# Nanobody swaps against a FliG C-terminal domain protein

The target is a bacterial protein containing the C-terminal domain of the flagellar motor switch protein FliG.

Target sequence: MGSLDKTTESMILSSIDGIDPDVANEIRKLRFKFEDVQKIDDEGIRLILREVSSEDLLVALKTASDELKIKIFTNMSDRIANMLQEDLKLLGPTKISAVEKAQQKIVSICRHLEENGTIMIGQGEALV

Starting nanobody, numbered sequentially along the chain: QVQLVESGGGLVQPGGSLRLSCAASGITYGYLIMGWYRQAPGKQRELVARSISDSLSAYADSVKGRFTISRDNDKSTVYLQMNSLKPEDTAVYYCNINIFDRLYLDLTDSWGQGTQVTVSS

Co-folded model of the target and the binder:
Amino acid sequence: MGSLDKTTESMILSSIDGIDPDVANEIRKLRFKFEDVQKIDDEGIRLILREVSSEDLLVALKTASDELKIKIFTNMSDRIANMLQEDLKLLGPTKISAVEKAQQKIVSICRHLEENGTIMIGQGEALV
Amino acid sequence: QVQLVESGGGLVQPGGSLRLSCAASGITYGYLIMGWYRQAPGKQRELVARSISDSLSAYADSVKGRFTISRDNDKSTVYLQMNSLKPEDTAVYYCNINIFDRLYLDLTDSWGQGTQVTVSS
Repeated sequence: MGSLDKTTESMILSSIDGIDPDVANEIRKLRFKFEDVQKIDDEGIRLILREVSSEDLLVALKTASDELKIKIFTNMSDRIANMLQEDLKLLGPTKISAVEKAQQKIVSICRHLEENGTIMIGQGEALV
Repeated sequence: QVQLVESGGGLVQPGGSLRLSCAASGITYGYLIMGWYRQAPGKQRELVARSISDSLSAYADSVKGRFTISRDNDKSTVYLQMNSLKPEDTAVYYCNINIFDRLYLDLTDSWGQGTQVTVSS
């Protein structure tokens, strides 16, 4: 399970959702990675951002997908988003290990907030 | 009410050095992001350097390797060491301090009045 590509993993989890959504949600929590932050709802993103340092956020975003960047930037003021985007352009070469460390700090914050019930990690958005 | 006092500007020959300082007062709470901007006559204000944290700074490409930003958190003061100055560095330099409000995910900013730096033969 640790090496599945994202498309295959998503198809497997969707199949499990149809059978037992509680099991699918527990698997999502165990498999949660930095890029999965984009799947958290806007309120959850804002709660996460209150806990993340500006340095860790900036460094973590160095290798973030455009989709994740958009999700994060739309959940803060234009002033902060513009400042972070400017700083990302001007930030010099950064060790990949420093990027991964910053990303793991953010993942740890997400897991802590999920454990105390503040945010939802394993929830799909499609349920109505 | 945040007050910013800038100093260290002046006239210097090409290749010379200056150190700007900006002391902030009236800060009660919040995380401070401190930086320097400059504006030459007829041009838009541009970022020179920003101290993002005690260990992380960003620089405009035009000043990398020549300018160094530093901070003294105990004095709420940011410094800009400017070495190897060129005529194109001539501008009014502005201190900028942003207070990050984590609750609202927003910034409150303050600007200094500016200090003139002139690099000419």

All structures and binding outcomes here come from computation, with no experimental measurement.

## p.Ser53Thr

This mutant scores far below its parent, the starting nanobody. Binder Ser53, in CDR2, lies against target Glu55 and hydrogen-bonds to it. Threonine keeps the hydroxyl but adds a methyl group, and the complex cannot be modelled reliably. The site may have little room for a branched side chain.

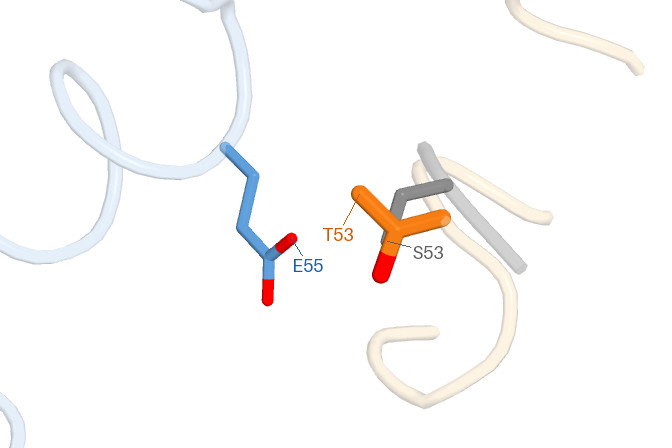
The p.Ser53Thr swap beside target Glu55, with the old side chain in gray, the new one in orange and the target in blue. Here and below, any dashes link polar atoms that lie close in one sampled model; a bond that most other predictions lack is treated as absent in the text.

## p.Arg50Met + p.Leu105Tyr

The double mutant is a much poorer predicted binder. In the parent, CDR2 Arg50 touches target Met83 and forms salt bridges with Glu86 and Asp87. CDR3 Leu105 rests against target Arg46, Leu49 and Arg50, with a backbone hydrogen bond to Ser77. Methionine removes the charge and tyrosine adds bulk, but no dependable binding geometry emerges, and the two effects cannot be separated.

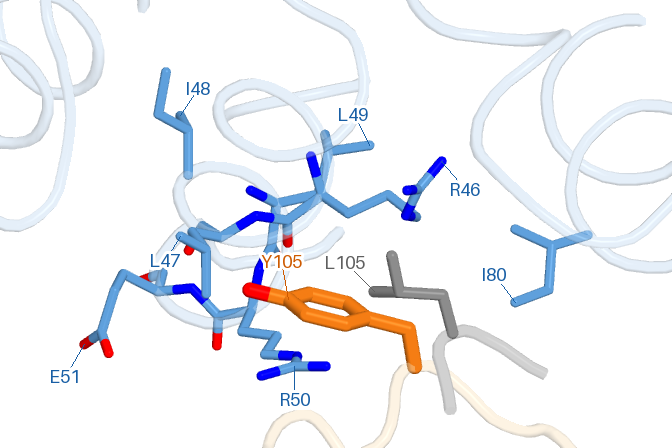
The p.Leu105Tyr swap, laid onto the parent's pose, with target Arg46 through Glu51 and Ile80.

## p.Ser55Ala + p.Leu107Phe

This pair comes out behind in the prediction. CDR2 Ser55 hydrogen-bonds to target Glu55, whereas alanine, lacking a hydroxyl, only grazes it. CDR3 Leu107 contacts target Arg79, Ile80 and Met83 and bonds to Arg79 through its backbone; phenylalanine keeps only the Ile80 contact. Either loss could be responsible.

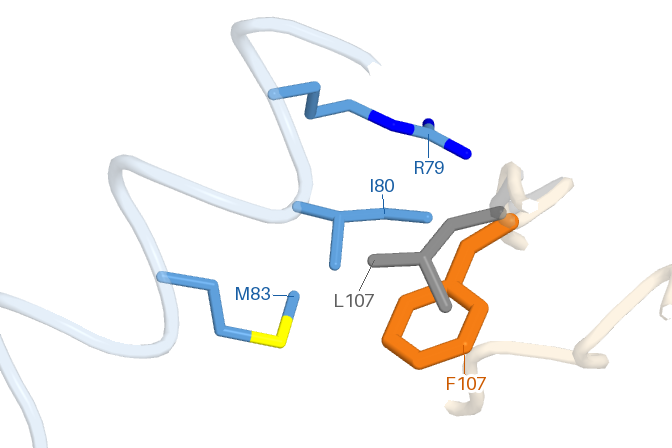
The p.Leu107Phe swap with target Arg79, Ile80 and Met83.

## p.Arg50Thr

The swap is predicted to be deleterious. Threonine is short and neutral, so it cannot replace the binder arginine's salt bridges to target Glu86 and Asp87. The mutant's placement is uncertain, but the result suggests that this CDR2 arginine matters in its own right.

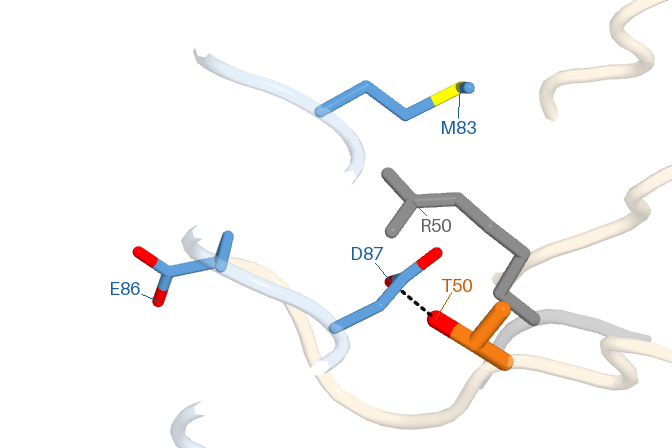
The p.Arg50Thr swap with target Met83, Glu86 and Asp87.

## p.Ser53Trp

Tryptophan here falls far behind the parent in the prediction. A large ring replaces the small hydroxyl-bearing side chain that bonds to target Glu55, and no trustworthy arrangement is found. As with threonine, crowding is a plausible cause.

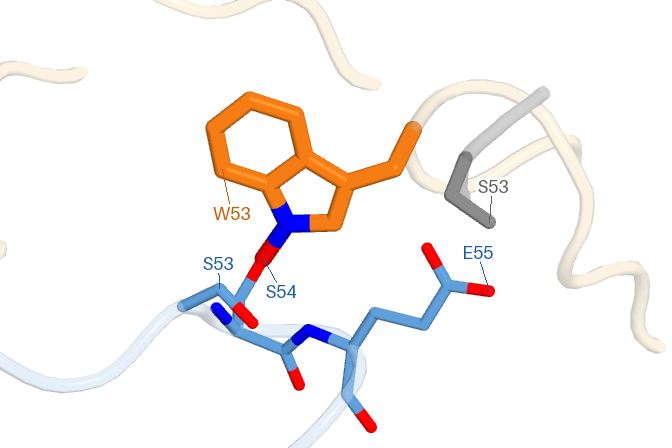
The p.Ser53Trp swap with target Ser53, Ser54 and Glu55.

## p.Ser53Val

The valine mutant scores far below the parent. Valine is branched like threonine and has no hydroxyl to offer target Glu55; again the docking is unresolved. Taken together, the swaps at binder position 53 suggest a need for both small size and a hydrogen-bond donor.

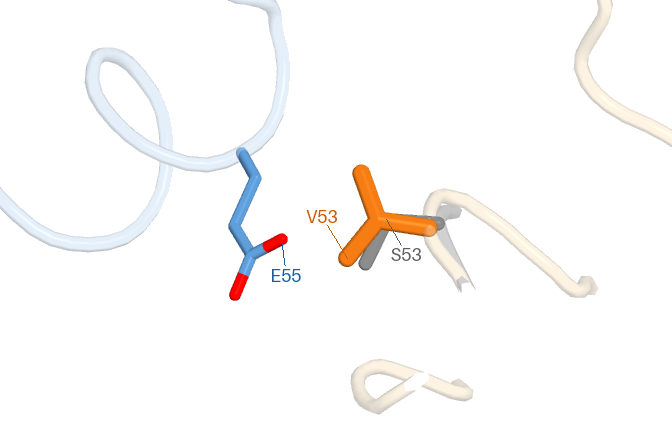
The p.Ser53Val swap, laid onto the parent's pose, with target Glu55.

## p.Ala58Val

This mutant is a better predicted binder and becomes the parent. CDR2 Ala58 touches only target Leu90, while valine also reaches Asp87 and Leu91. Binder Ile52 gains a contact with target Ser54. The added methyl groups probably fill space beside the target's leucines, a good setting for a nonpolar side chain.

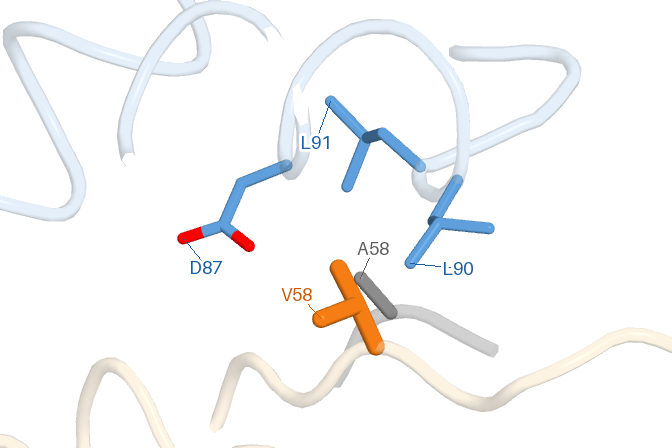
The p.Ala58Val swap with target Asp87, Leu90 and Leu91.

## p.Leu105Gly

The swap is predicted to be neutral, and the parent stays. In this parent's model, CDR3 Leu105 only brushes target Asn75, Ser77 and Ile80, and glycine brushes Ser77 and Ile80. Binder Arg102 trades its packing against target Arg50 for hydrogen bonds to the backbone of Leu49 and Val52. Binder Ile52 gains target Glu55, while binder Leu56 loses Leu91. The leucine side chain at 105 appears dispensable in this setting.

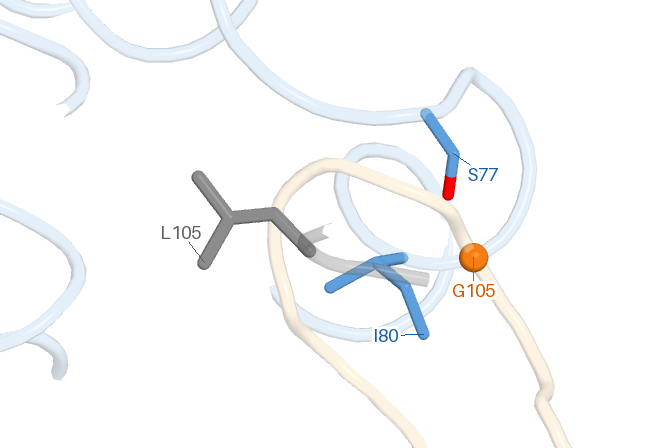
The p.Leu105Gly swap, with the parent laid onto the new pose, near target Ser77 and Ile80.

## p.Arg50Lys

Lysine makes a much poorer predicted binder. It keeps the salt bridge to target Asp87 but loses both the bridge to Glu86 and the contact with Met83. New contacts from binder Leu103 and Leu105 to target Arg50 do not compensate. Positive charge alone seems insufficient: arginine's longer reach and broad guanidinium group probably let it serve both acids at once.

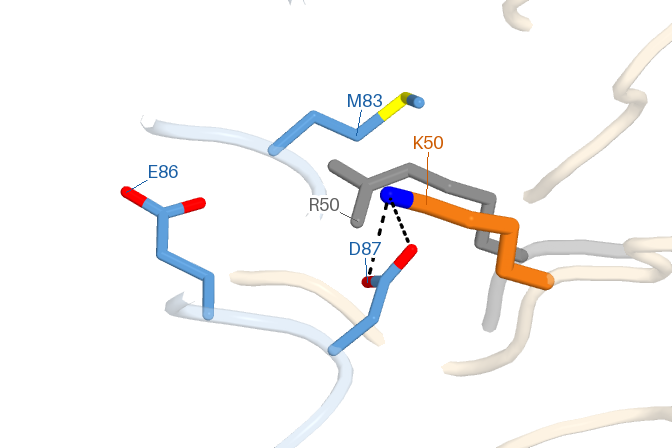
The p.Arg50Lys swap with target Met83, Glu86 and Asp87.

## p.Arg102Pro + p.Leu107Tyr

Together these CDR3 swaps score above the parent, and both are carried forward. Binder Arg102 lies against target Arg50 and bonds to its backbone, whereas proline makes only a glancing contact. Tyr107 retains leucine's Ile80 contact and backbone bond to Arg79, and adds a hydrogen bond to target Ser54. Binder Ile52 and Leu105 pick up target Glu55 and Arg50, respectively, while binder Phe100 loses Ile80.

Proline may stiffen the loop and relieve repulsion between the arginines, and tyrosine supplies a polar tip. Neither swap is tested alone, so the credit belongs to the pair.

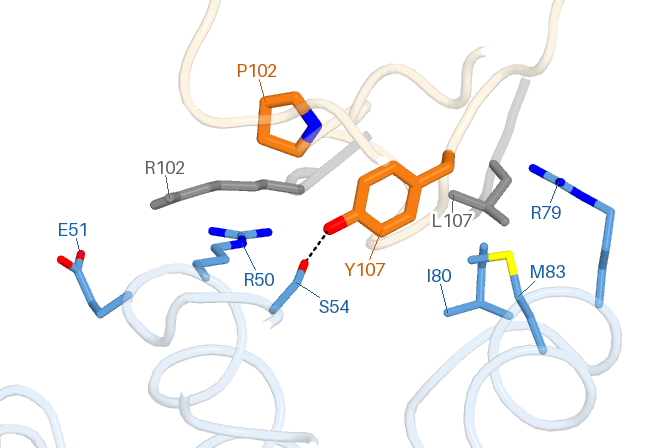
The p.Arg102Pro and p.Leu107Tyr swaps with target Arg50, Glu51, Ser54, Arg79, Ile80 and Met83.

## p.Ile33Val + p.Leu105Phe

This mutant scores about level with the parent and is not kept. CDR1 Ile33 touches target Ser54, while the smaller valine touches Met83 instead. CDR3 Leu105 now contacts target Arg46 and Arg50, and phenylalanine retains only Arg50. Both positions may be tolerant, although opposing effects could also cancel.

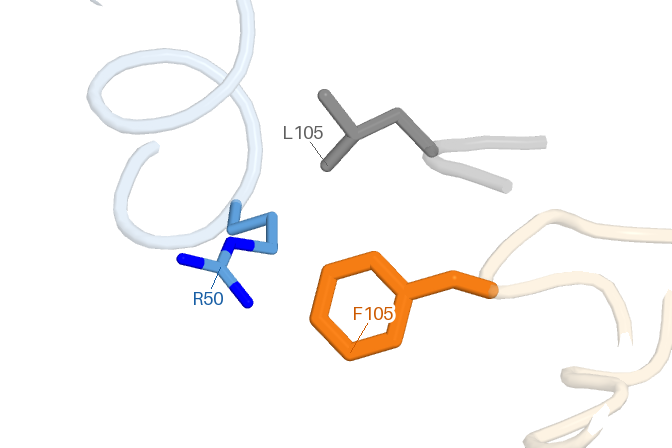
The p.Leu105Phe swap, with the parent laid onto the new pose, beside target Arg50.

## p.Asp109Ile

The swap is predicted to be beneficial, and this mutant becomes the parent. CDR3 Asp109 forms a salt bridge with target Arg79; isoleucine gives that up but stays against the arginine. Binder Phe100 and Pro102 settle against target Ile80 and Arg50, and framework Lys64 bonds to the backbone of target Leu90. Hydrogen bonds from binder Asn98 to Arg79 and from Tyr107 to Ser54 disappear.

An exposed salt bridge is often worth little because water competes for both charges. Nonpolar contact with the arginine's side chain, plus the shifts around it, may be worth more here.

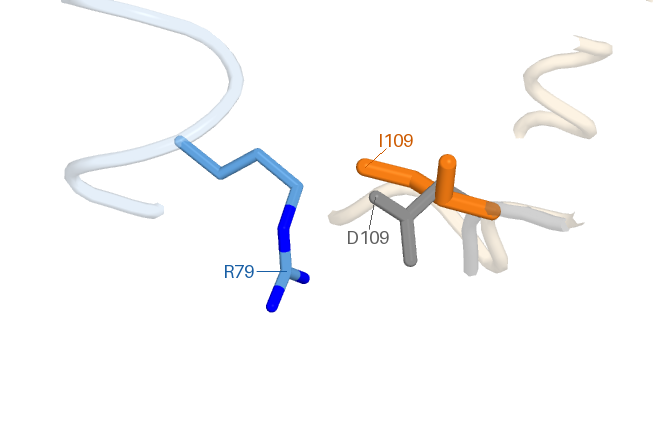
The p.Asp109Ile swap with target Arg79.

## p.Tyr59Phe

The prediction is essentially unchanged, so tyrosine stays. Either ring at this CDR2 position only skims target Leu90. The hydroxyl that the swap removes appears to contribute little to the interface.

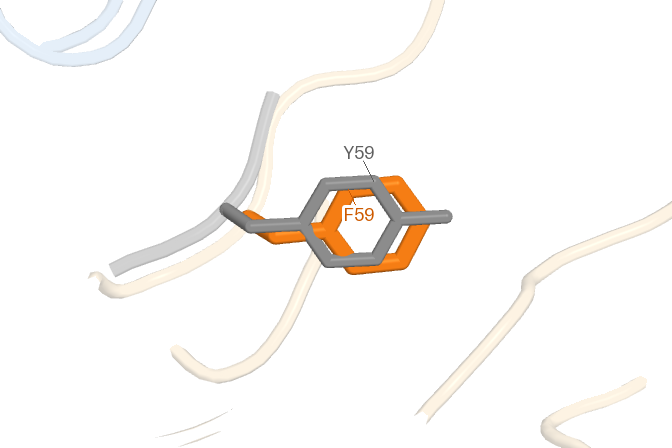
The p.Tyr59Phe swap, with no target residue close enough to be drawn.

## p.Phe100Ile

This mutant scores far below the parent. CDR3 Phe100 rests against target Ile80, whereas isoleucine contacts Met83. Binder Leu103 and Tyr104 make new contacts around target Leu49, Arg50 and Val52, but binder Leu47, Lys64 and Asn98 lose their hold on Glu86, Leu90 and Met83, respectively. The flat ring may support the fit of the wider interface in a way that a branched side chain cannot.

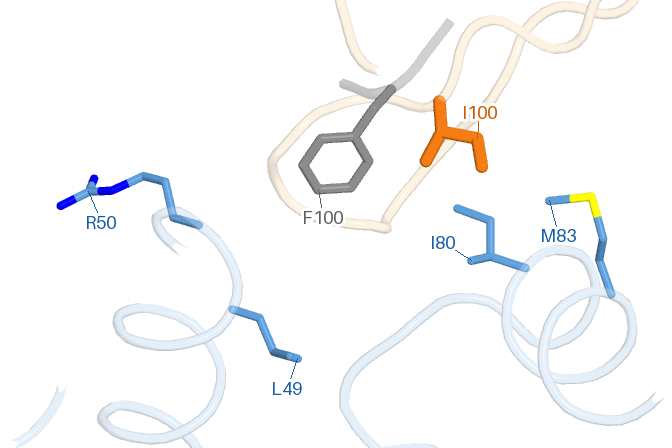
The p.Phe100Ile swap with target Leu49, Arg50, Ile80 and Met83.

## p.Phe100Ile + p.Ile109Asp

The combination comes out far behind in the prediction. This time binder Ile100 does touch target Ile80, but the restored Asp109 only grazes Arg79 and forms no salt bridge. Binder Ile52 shifts from target Glu55 to Asp87, Leu56 and Leu103 gain contacts, and Leu47 and Pro102 lose theirs with Glu86 and Arg50. Aspartate does not rescue the swap at 100, and merely reaching Ile80 seems not to be enough.

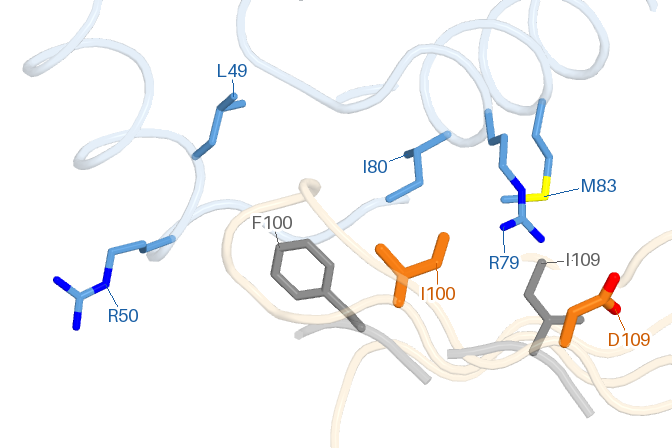
The p.Phe100Ile and p.Ile109Asp swaps with target Leu49, Arg50, Arg79, Ile80 and Met83.

## p.Tyr107Met

Methionine gives a poorer predicted binder, so tyrosine stays. Both CDR3 residues contact target Arg79, Ile80 and Met83 and bond to Arg79 through the backbone. Nearby, binder Ile33 replaces Asn98 against Met83. These contacts do not explain the drop, though a rigid ring may fit better than a flexible chain.

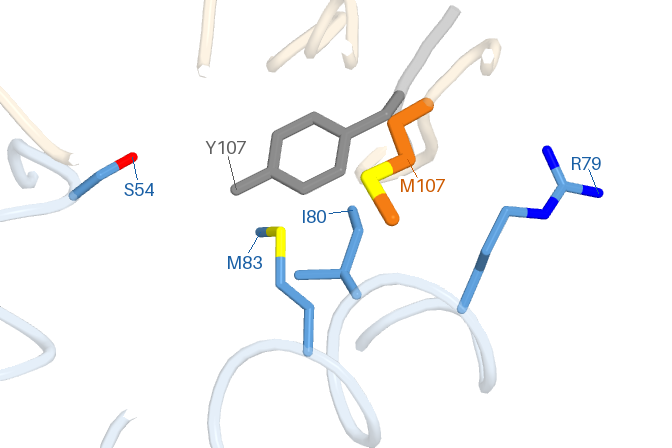
The p.Tyr107Met swap with target Ser54, Arg79, Ile80 and Met83.

## The resulting design

The best design carries p.Ala58Val + p.Arg102Pro + p.Leu107Tyr + p.Asp109Ile. It is a far better predicted binder than the starting nanobody, and its interface is modelled with confidence.

Its sequence: QVQLVESGGGLVQPGGSLRLSCAASGITYGYLIMGWYRQAPGKQRELVARSISDSLSVYADSVKGRFTISRDNDKSTVYLQMNSLKPEDTAVYYCNINIFDPLYLDYTISWGQGTQVTVSS

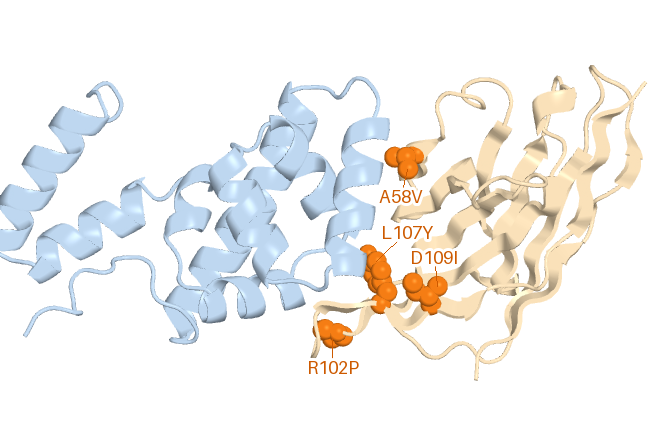
The whole final complex, with the target in pale blue, the binder in pale orange and the side chains that differ from the start as orange spheres.

## What this target wants from a binder

In CDR2, the predictions favor precise polar partners for the target's acids. Binder Arg50 bridges target Glu86 and Asp87, while Ser53 and Ser55 hydrogen-bond to Glu55, although Ser55 is changed only as part of a pair. Beside them, valine at 58 suits the nonpolar patch at target Leu90 and Leu91 better than alanine.

In CDR3, the predictions favor rings and nonpolar contact along target Arg79, Ile80 and Met83: phenylalanine at 100, tyrosine at 107 and isoleucine at 109. Binder Asp106, never varied, bonds to Ser77 and pairs with Arg79. Proline at 102, beside target Arg50, is supported only together with Tyr107. Binder positions 59 and 105, and perhaps 33, look more forgiving.

The predictions argue against replacing binder Arg50, even with lysine, and against larger or branched residues at 53. They also disfavor isoleucine at 100, methionine at 107 and keeping aspartate at 109 merely for its salt bridge.